# A Nanobody Against a DUF952 Domain Protein

A phenylalanine in a helix of the target lay at the heart of this binding site, offering its ring to two loops of the starting nanobody. The target was a DUF952 domain-containing protein from the sordariomyceta fungi. None of these binders was made or assayed, so every structure and binding effect is a computed prediction.

Target sequence: MTSSHPPMPPYIYKILPSAPESPMPAALAASDLDRADGFIHTSTASVIPTTSRLFFSAAPALWILKLSTTALARDGARCLWEGPQGCVHVYAADAGLVSLGAANVVDVMRFVRREEEPWEEVFGKEDARAWLVDA

Starting nanobody: DVQLVESGGGLVQPGGSLRLSCAASGDRVHFFLMGWYRQAPGKQRELVATIIFEGVTNYADSVKGRFTISRDNAKNTVYLQMNSLRPEDTAVYYCNAKTFDRFFGFQEYWGQGTLVTVSS

Predicted structure:
Amino acid sequence: MTSSHPPMPPYIYKILPSAPESPMPAALAASDLDRADGFIHTSTASVIPTTSRLFFSAAPALWILKLSTTALARDGARCLWEGPQGCVHVYAADAGLVSLGAANVVDVMRFVRREEEPWEEVFGKEDARAWLVDA
Amino acid sequence: DVQLVESGGGLVQPGGSLRLSCAASGDRVHFFLMGWYRQAPGKQRELVATIIFEGVTNYADSVKGRFTISRDNAKNTVYLQMNSLRPEDTAVYYCNAKTFDRFFGFQEYWGQGTLVTVSS
Repeated sequence: MTSSHPPMPPYIYKILPSAPESPMPAALAASDLDRADGFIHTSTASVIPTTSRLFFSAAPALWILKLSTTALARDGARCLWEGPQGCVHVYAADAGLVSLGAANVVDVMRFVRREEEPWEEVFGKEDARAWLVDA
Repeated sequence: DVQLVESGGGLVQPGGSLRLSCAASGDRVHFFLMGWYRQAPGKQRELVATIIFEGVTNYADSVKGRFTISRDNAKNTVYLQMNSLRPEDTAVYYCNAKTFDRFFGFQEYWGQGTLVTVSS
């Protein structure tokens, strides 16, 4: 029922189906899903390949935000293990949504798949594995 | 519990149009991915179109330019506008929805299907 509560990793990741504003602004526009749910949907590195396969298999490209959990916590955000293993929900200290932006996004990487290439293959490559760190 | 209920199927002449609807009941937070699949007699179920919560769509090559998928997130409803229908579009059309459930992980739901017949 409830998942275990391991320590929060130093980085968690947000999948975007379109390129974020560049250079990274103080605040990115929130996704429609995050607005509707009232928290930011994020993932650990380990579940990015599966999540991309399940929900973004048709997308030719994805942009992944690398978020600092230390920076989020400094701004009062609460990172909670909610849902399946590897899912992290980020809540604001008060009402509203956490602002993702230059203060908490430490890097952005674009990933491109060939037409019949599954996302797990893209994320299995050396560059992707080196960038998607668990600890 | 989640139930998907399709409607809008029927008999239509070649070149005609139909609009399918699929409403999700059971009120889950939100479905990340919704879509339409179809199965003609004696064939495997095939993807027709998908749409994510943010509105990004995907279509099978056989329906591009003729079918349009859309969704109303407030109503948990997905639609398929089918134009320029052809006899080979005859099939049972199934609604599909995918989400991560807080307690049970990945969940996939299917409707019971609605029959579309394209015939003179």

That ring was the target's Phe55. Nearby lay its Leu33, Leu54 and Phe56, with the acidic Asp32, Asp37 and Glu82 around the site. Numbering is sequential along each chain, rather than by an antibody scheme. Every swap was made in the binder, starting from the running best.

## Step 1: E54H

The binder's Glu54, in CDR2, hydrogen-bonded to the backbone of target Asp32 and Leu33, while lying against Asp32 despite their like charges. E54H raised a flag for possible affinity loss. The variant could not be placed reliably and was dropped. Histidine may have been a poor substitute for a carboxylate at that backbone.

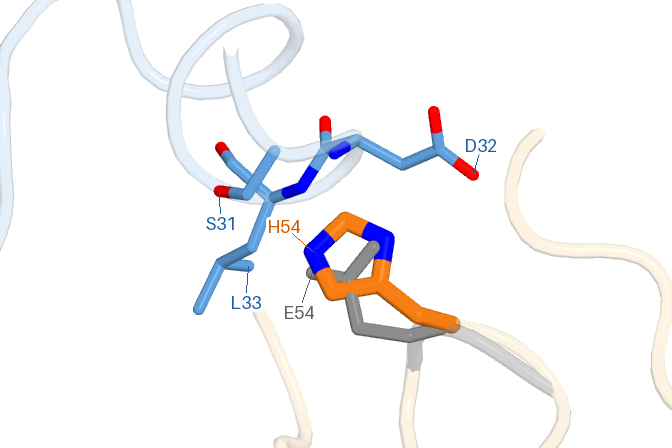
E54H overlaid on the earlier pose, with the old side chain gray, the new one orange, and target Ser31, Asp32 and Leu33 blue. Only one of the repeated predictions is pictured each time, with dashes for its possible hydrogen bonds; some don't hold up in repeat predictions, and the text doesn't count them.

## Step 2: E54D

The same glutamate, lying against target Asp32, was shortened by one carbon. For E54D, predicted binding was higher, and this became the running best. Asp54 kept the Asp32 backbone bond, lost the one to Leu33 and packed against Ser31. Elsewhere, binder Lys98 gained a hydrogen bond to target Leu54's backbone and contact with Phe55. The like charges remained, so a closer fit probably explained the gain.

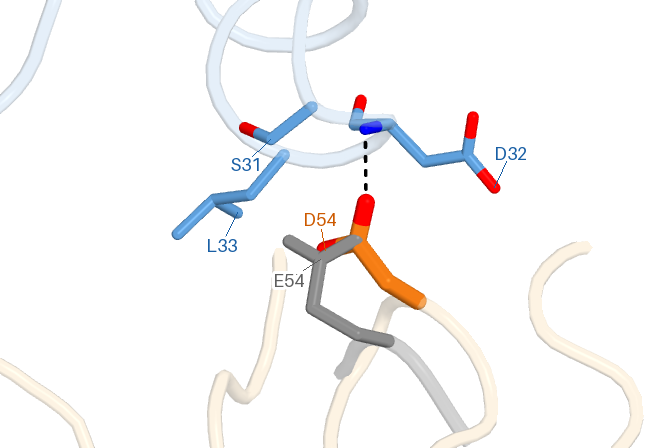
E54D beside target Ser31, Asp32 and Leu33.

## Step 3: K98Y and F100W

In CDR3, Lys98 contacted target Leu54 and Phe55, while Phe100 rested on Phe55 and Pro84. Set against the running best, the K98Y/F100W variant was predicted to be far inferior. It had no dependable pose and was discarded. Two bulkier side chains may have crowded Phe55.

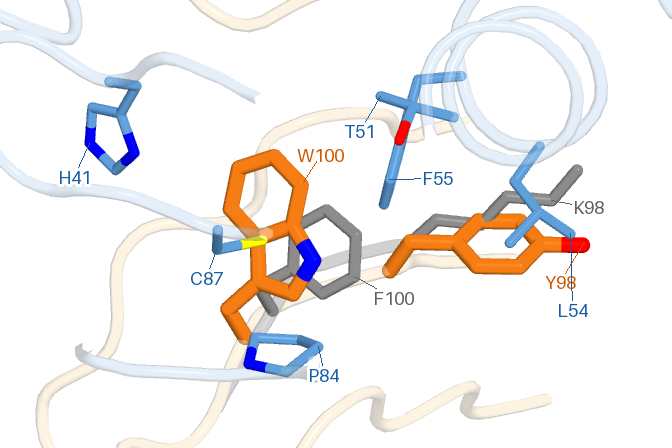
K98Y and F100W near target Leu54, Phe55 and Pro84.

## Step 4: F32P and F100A

Phe32, in CDR1, nestled among target Leu33, Phe55 and Phe56, and Phe100 also touched Phe55. As a result of F32P and F100A, much predicted affinity was lost. No clear binding mode emerged, and the pair was rejected. Removing both rings probably uncovered the hydrophobic patch, although their effects could not be separated.

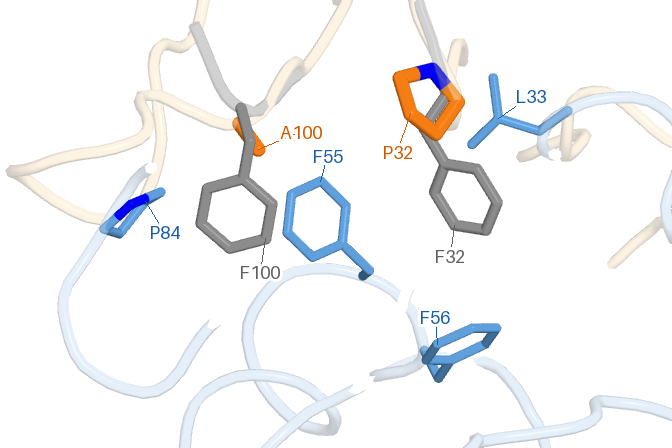
F32P and F100A overlaid on the earlier pose, near target Leu33, Phe55, Phe56 and Pro84.

## Step 5: F32N, K98A and T99S

All three binder residues met target Phe55: Phe32 and Lys98 packed against it, and Thr99 grazed it. With these swaps, the modelled complex seemed far more loosely bound. Its geometry was uncertain, and it was set aside. Losing both an aromatic ring and lysine's hydrogen bond was a plausible cause.

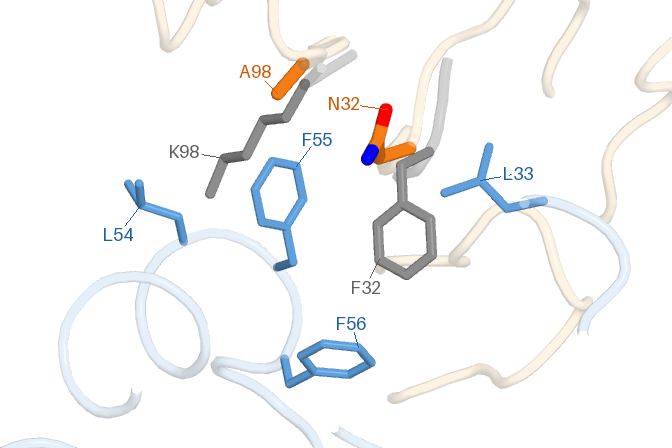
F32N and K98A near target Leu33, Leu54, Phe55 and Phe56.

## Step 6: H30I and I52Y

The binder's His30 touched target Ala36 and hydrogen-bonded to Asp37, while Ile52 leaned on Pro17. The H30I/I52Y variant was predicted to be a much weaker binder than the running best. It lacked a trustworthy pose and went no further. Isoleucine's side chain cannot hydrogen-bond, and tyrosine may have been too large beside Pro17.

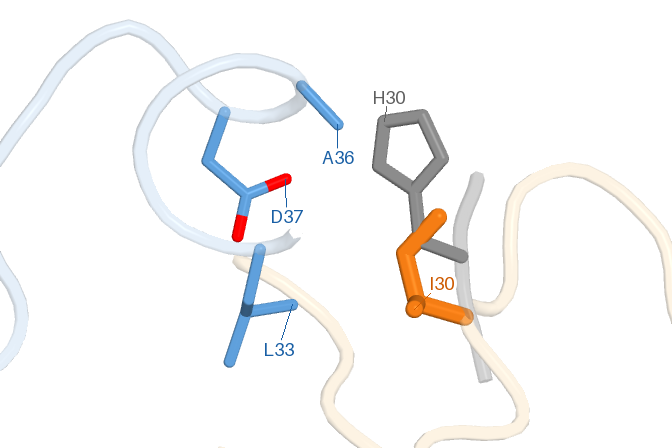
H30I beside target Leu33, Ala36 and Asp37.

## Step 7: H30R, L33A and F106L

His30 bonded to target Asp37, the binder's own Leu33 touched target Phe55, and Phe106 covered target Leu54 and Phe55. This trio was flagged for a possible large affinity loss and was dropped. Without a reliable pose, the cause remained open, though two smaller side chains may have left Phe55 poorly covered.

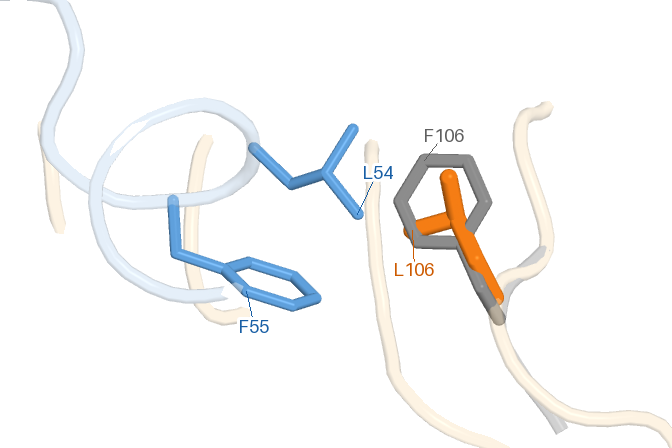
F106L beside target Leu54 and Phe55.

## Step 8: L33P and F53L

Binder Leu33 lay against target Phe55, and Phe53 against target Asp32, Leu33 and Ala36. For L33P with F53L, predicted binding was far lower. The variant had no settled placement and was abandoned. Proline restricts the backbone and may have distorted CDR1, but neither swap was tried alone.

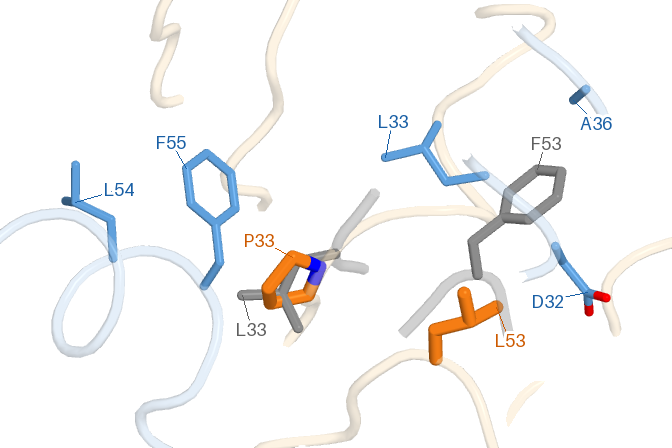
L33P and F53L near target Asp32, Leu33, Ala36 and Phe55.

## Step 9: F53M and N58Y

Phe53 spanned target Asp32, Leu33 and Ala36, while Asn58, also in CDR2, reached only Ala58. Set against the running best, the F53M/N58Y variant was predicted to be far superior, and replaced it.

Met53 gave up Ala36, but Tyr58 extended across target Ala58, Ala59 and Pro60. In CDR3, Phe100 traded target Pro84 for His41, and Arg102 gained Phe39. A flat ring suits an alanine and proline surface, so tyrosine plausibly contributed, although the gain belonged to the pair.

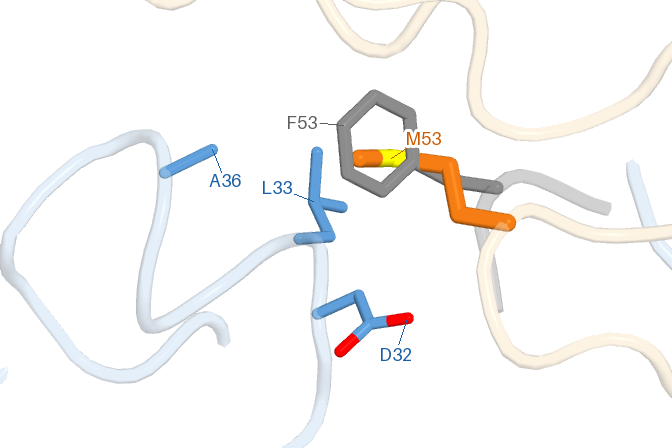
F53M beside target Asp32, Leu33 and Ala36.

## Step 10: L33A, M53Y and F100D

Binder Leu33 touched target Phe55, Met53 touched target Asp32 and Leu33, and Phe100 touched target Leu33, His41 and Phe55. As a result of these swaps, predicted affinity was gained, and all three were carried forward.

Ala33 made no lasting contact, and Tyr53 retained only target Leu33. Asp100 still packed against His41 and Phe55, and now hydrogen-bonded to His41. That polar partner may have compensated for the lost hydrophobic surface, though no swap was isolated. L33A had also appeared in step 7, so a losing combination did not condemn each member.

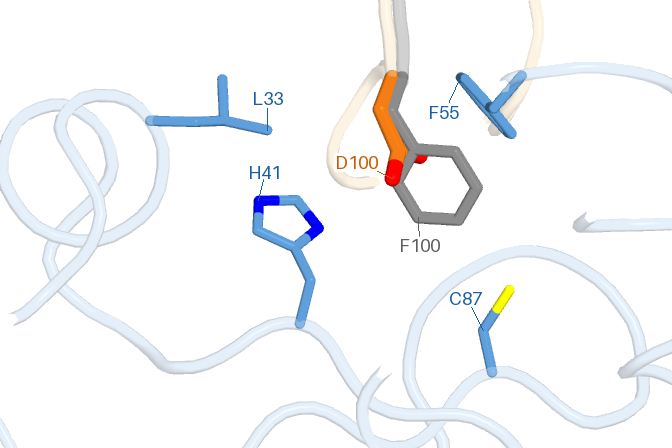
F100D near target Leu33, His41 and Phe55.

## Step 11: Y58W

The binder's Tyr58 lay along target Ala58, Ala59 and Pro60. With Y58W, the modelled complex seemed much more loosely bound. No convincing pose was found, and tyrosine stayed. Tryptophan's broader double ring probably did not fit, so aromatic character alone appeared insufficient.

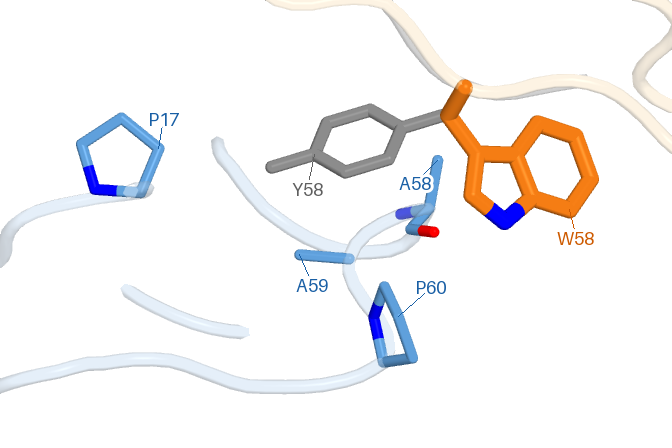
Y58W overlaid on the earlier pose, near target Pro17, Ala58, Ala59 and Pro60.

## Step 12: F32N

Phe32 bridged target Leu33, Phe55 and Phe56. The F32N variant was predicted to be a far weaker binder than the running best and was rejected. Asn32 still reached Leu33 and Phe55 but lost Phe56. A small polar amide probably filled this nonpolar niche poorly, which may also have contributed in step 5.

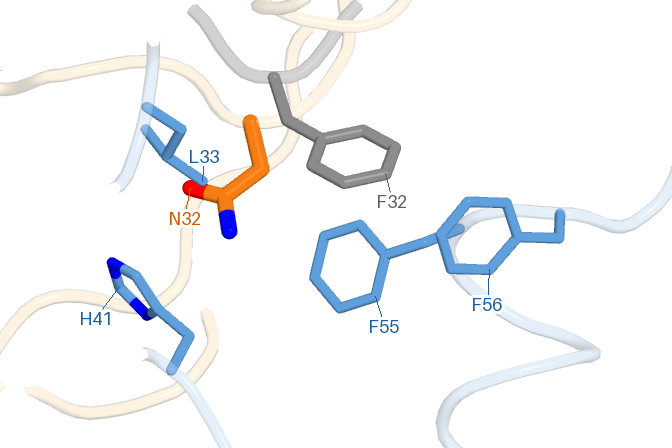
F32N among target Leu33, His41, Phe55 and Phe56.

## Step 13: D54N, F104K and F106I

Binder Asp54 held the backbone of target Asp32, Phe104 brushed Pro84, and Phe106 rested on Leu54 and Phe55. These swaps drew a flag for a possible large affinity loss. The pose was unresolved, and none was kept. Removing the like charge near Asp32 did not rescue the combination, which may have suffered from a weaker backbone bond or reduced aromatic packing.

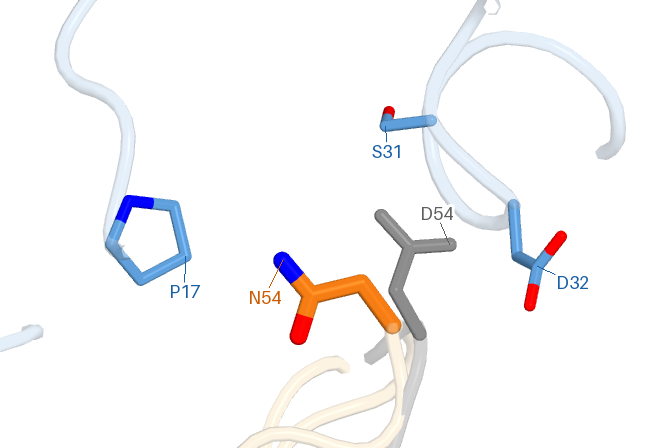
D54N overlaid on the earlier pose, near target Pro17, Ser31 and Asp32.

## Step 14: F103P

In CDR3, Phe103 packed against target Glu82. For F103P, predicted binding was much lower, so phenylalanine remained. Pro103 only skimmed Glu82 and Gly83. The loss could have reflected missing packing, an altered loop shape, or both.

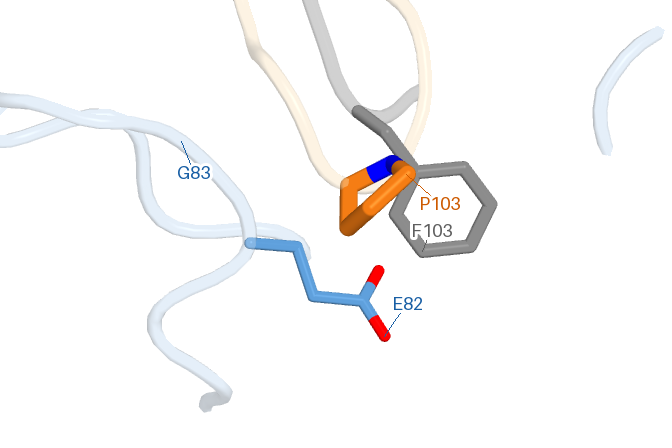
F103P beside target Glu82 and Gly83.

## Step 15: Y58S

Tyr58 covered the target's stretch from Ala58 to Pro60. Set against the running best, Y58S was predicted to bind far less well and was discarded. Ser58 touched only Ala58, as the original asparagine had. Together with Y58W, this suggested that the surface needed a side chain long enough to reach Pro60 without being too broad.

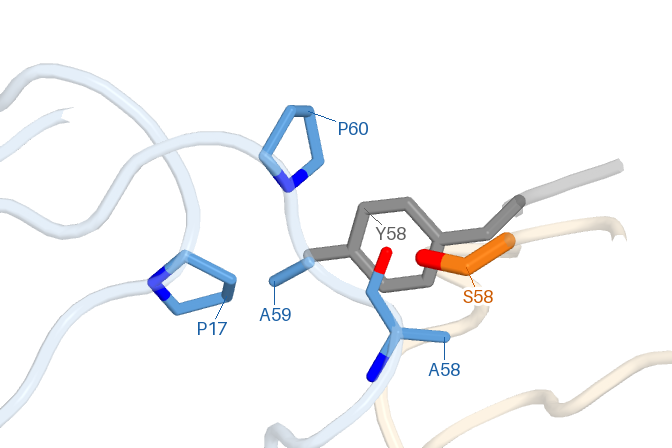
Y58S near target Pro17, Ala58, Ala59 and Pro60.

## Step 16: Y53S, D54S and F104W

Tyr53 touched target Leu33, Asp54 met Ser31 and Asp32, and Phe104 grazed Pro84. As a result of these swaps, predicted affinity fell sharply, and they were dropped. The binder adopted a different pose, with Ser53 skimming target Ala93, Ser54 skimming Asp94 and Ala95, and Trp104 against Met8 and Ala73. Trimming two CDR2 side chains may have released the original hold.

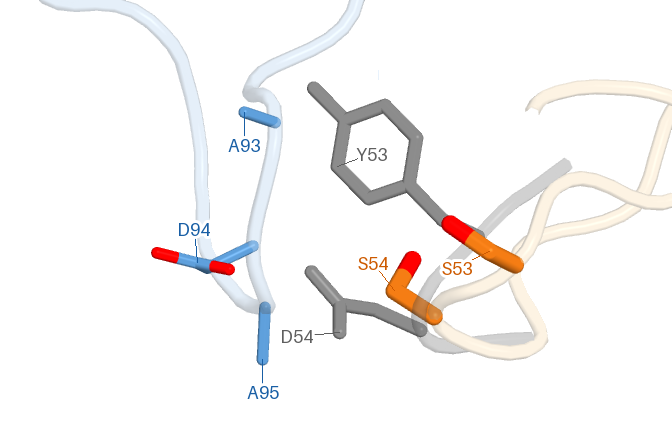
Y53S and D54S, with both designs superimposed near target Ala93, Asp94 and Ala95.

## Step 17: F32P, I52T and Y58D

Phe32 sat among target Leu33, Phe55 and Phe56, Ile52 against Pro17, and Tyr58 along Ala58 to Pro60. With these swaps, the modelled complex seemed far more loosely bound. It had no credible pose and was rejected. Each swap reduced nonpolar surface, so several contacts probably weakened together.

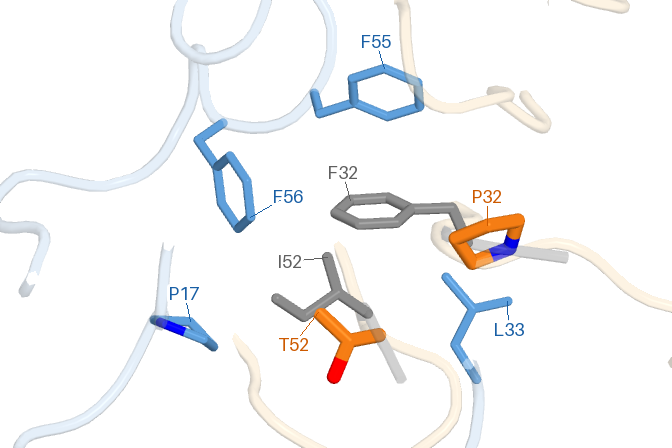
F32P and I52T overlaid on the earlier pose, near target Pro17, Leu33, Phe55 and Phe56.

## The final design

The best design overall came from step 10 and differed from the start by L33A, F53Y, E54D, N58Y and F100D. Its interface was modelled with confidence, and its predicted binding was far stronger than the starting nanobody's.

Final nanobody: DVQLVESGGGLVQPGGSLRLSCAASGDRVHFFAMGWYRQAPGKQRELVATIIYDGVTYYADSVKGRFTISRDNAKNTVYLQMNSLRPEDTAVYYCNAKTDDRFFGFQEYWGQGTLVTVSS

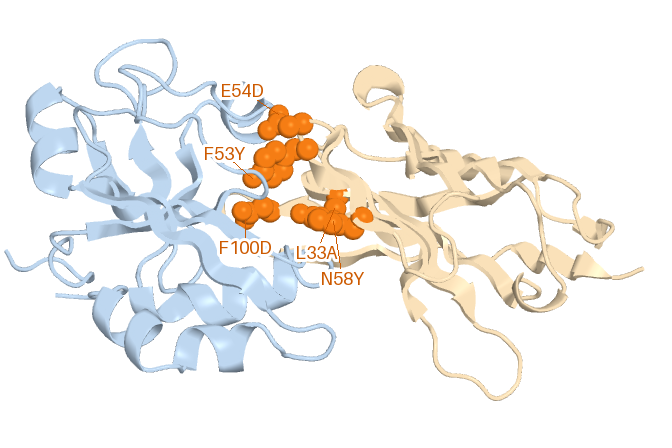
The whole final complex, with the target pale blue, the binder pale orange, and side chains that differ from the start as orange spheres.

## What this target wants from a binder

The predictions favored aromatic packing at three places: binder Phe32 among target Leu33, Phe55 and Phe56, Tyr58 along Ala58 to Pro60, and Phe103 against Glu82. At position 54, they favored a short carboxylate bonded to the backbone of target Asp32, despite the neighboring negative charge.

Other binder positions were changed only in combinations, so their preferences were less certain. The favored design used Asp100 to hydrogen-bond with target His41, His30 with Asp37, and Lys98 with Leu54's backbone. Ile52 covered target Pro17, and Phe106 covered Leu54 and Phe55. Position 53 accommodated phenylalanine, methionine or tyrosine against target Leu33, while binder position 33 could be as small as alanine.

The predictions argued against a small polar residue at 32, tryptophan or serine at 58, histidine at 54 and proline at 103. They also discouraged trimming several side chains that cover the target's Phe55 without supplying a new interaction in return.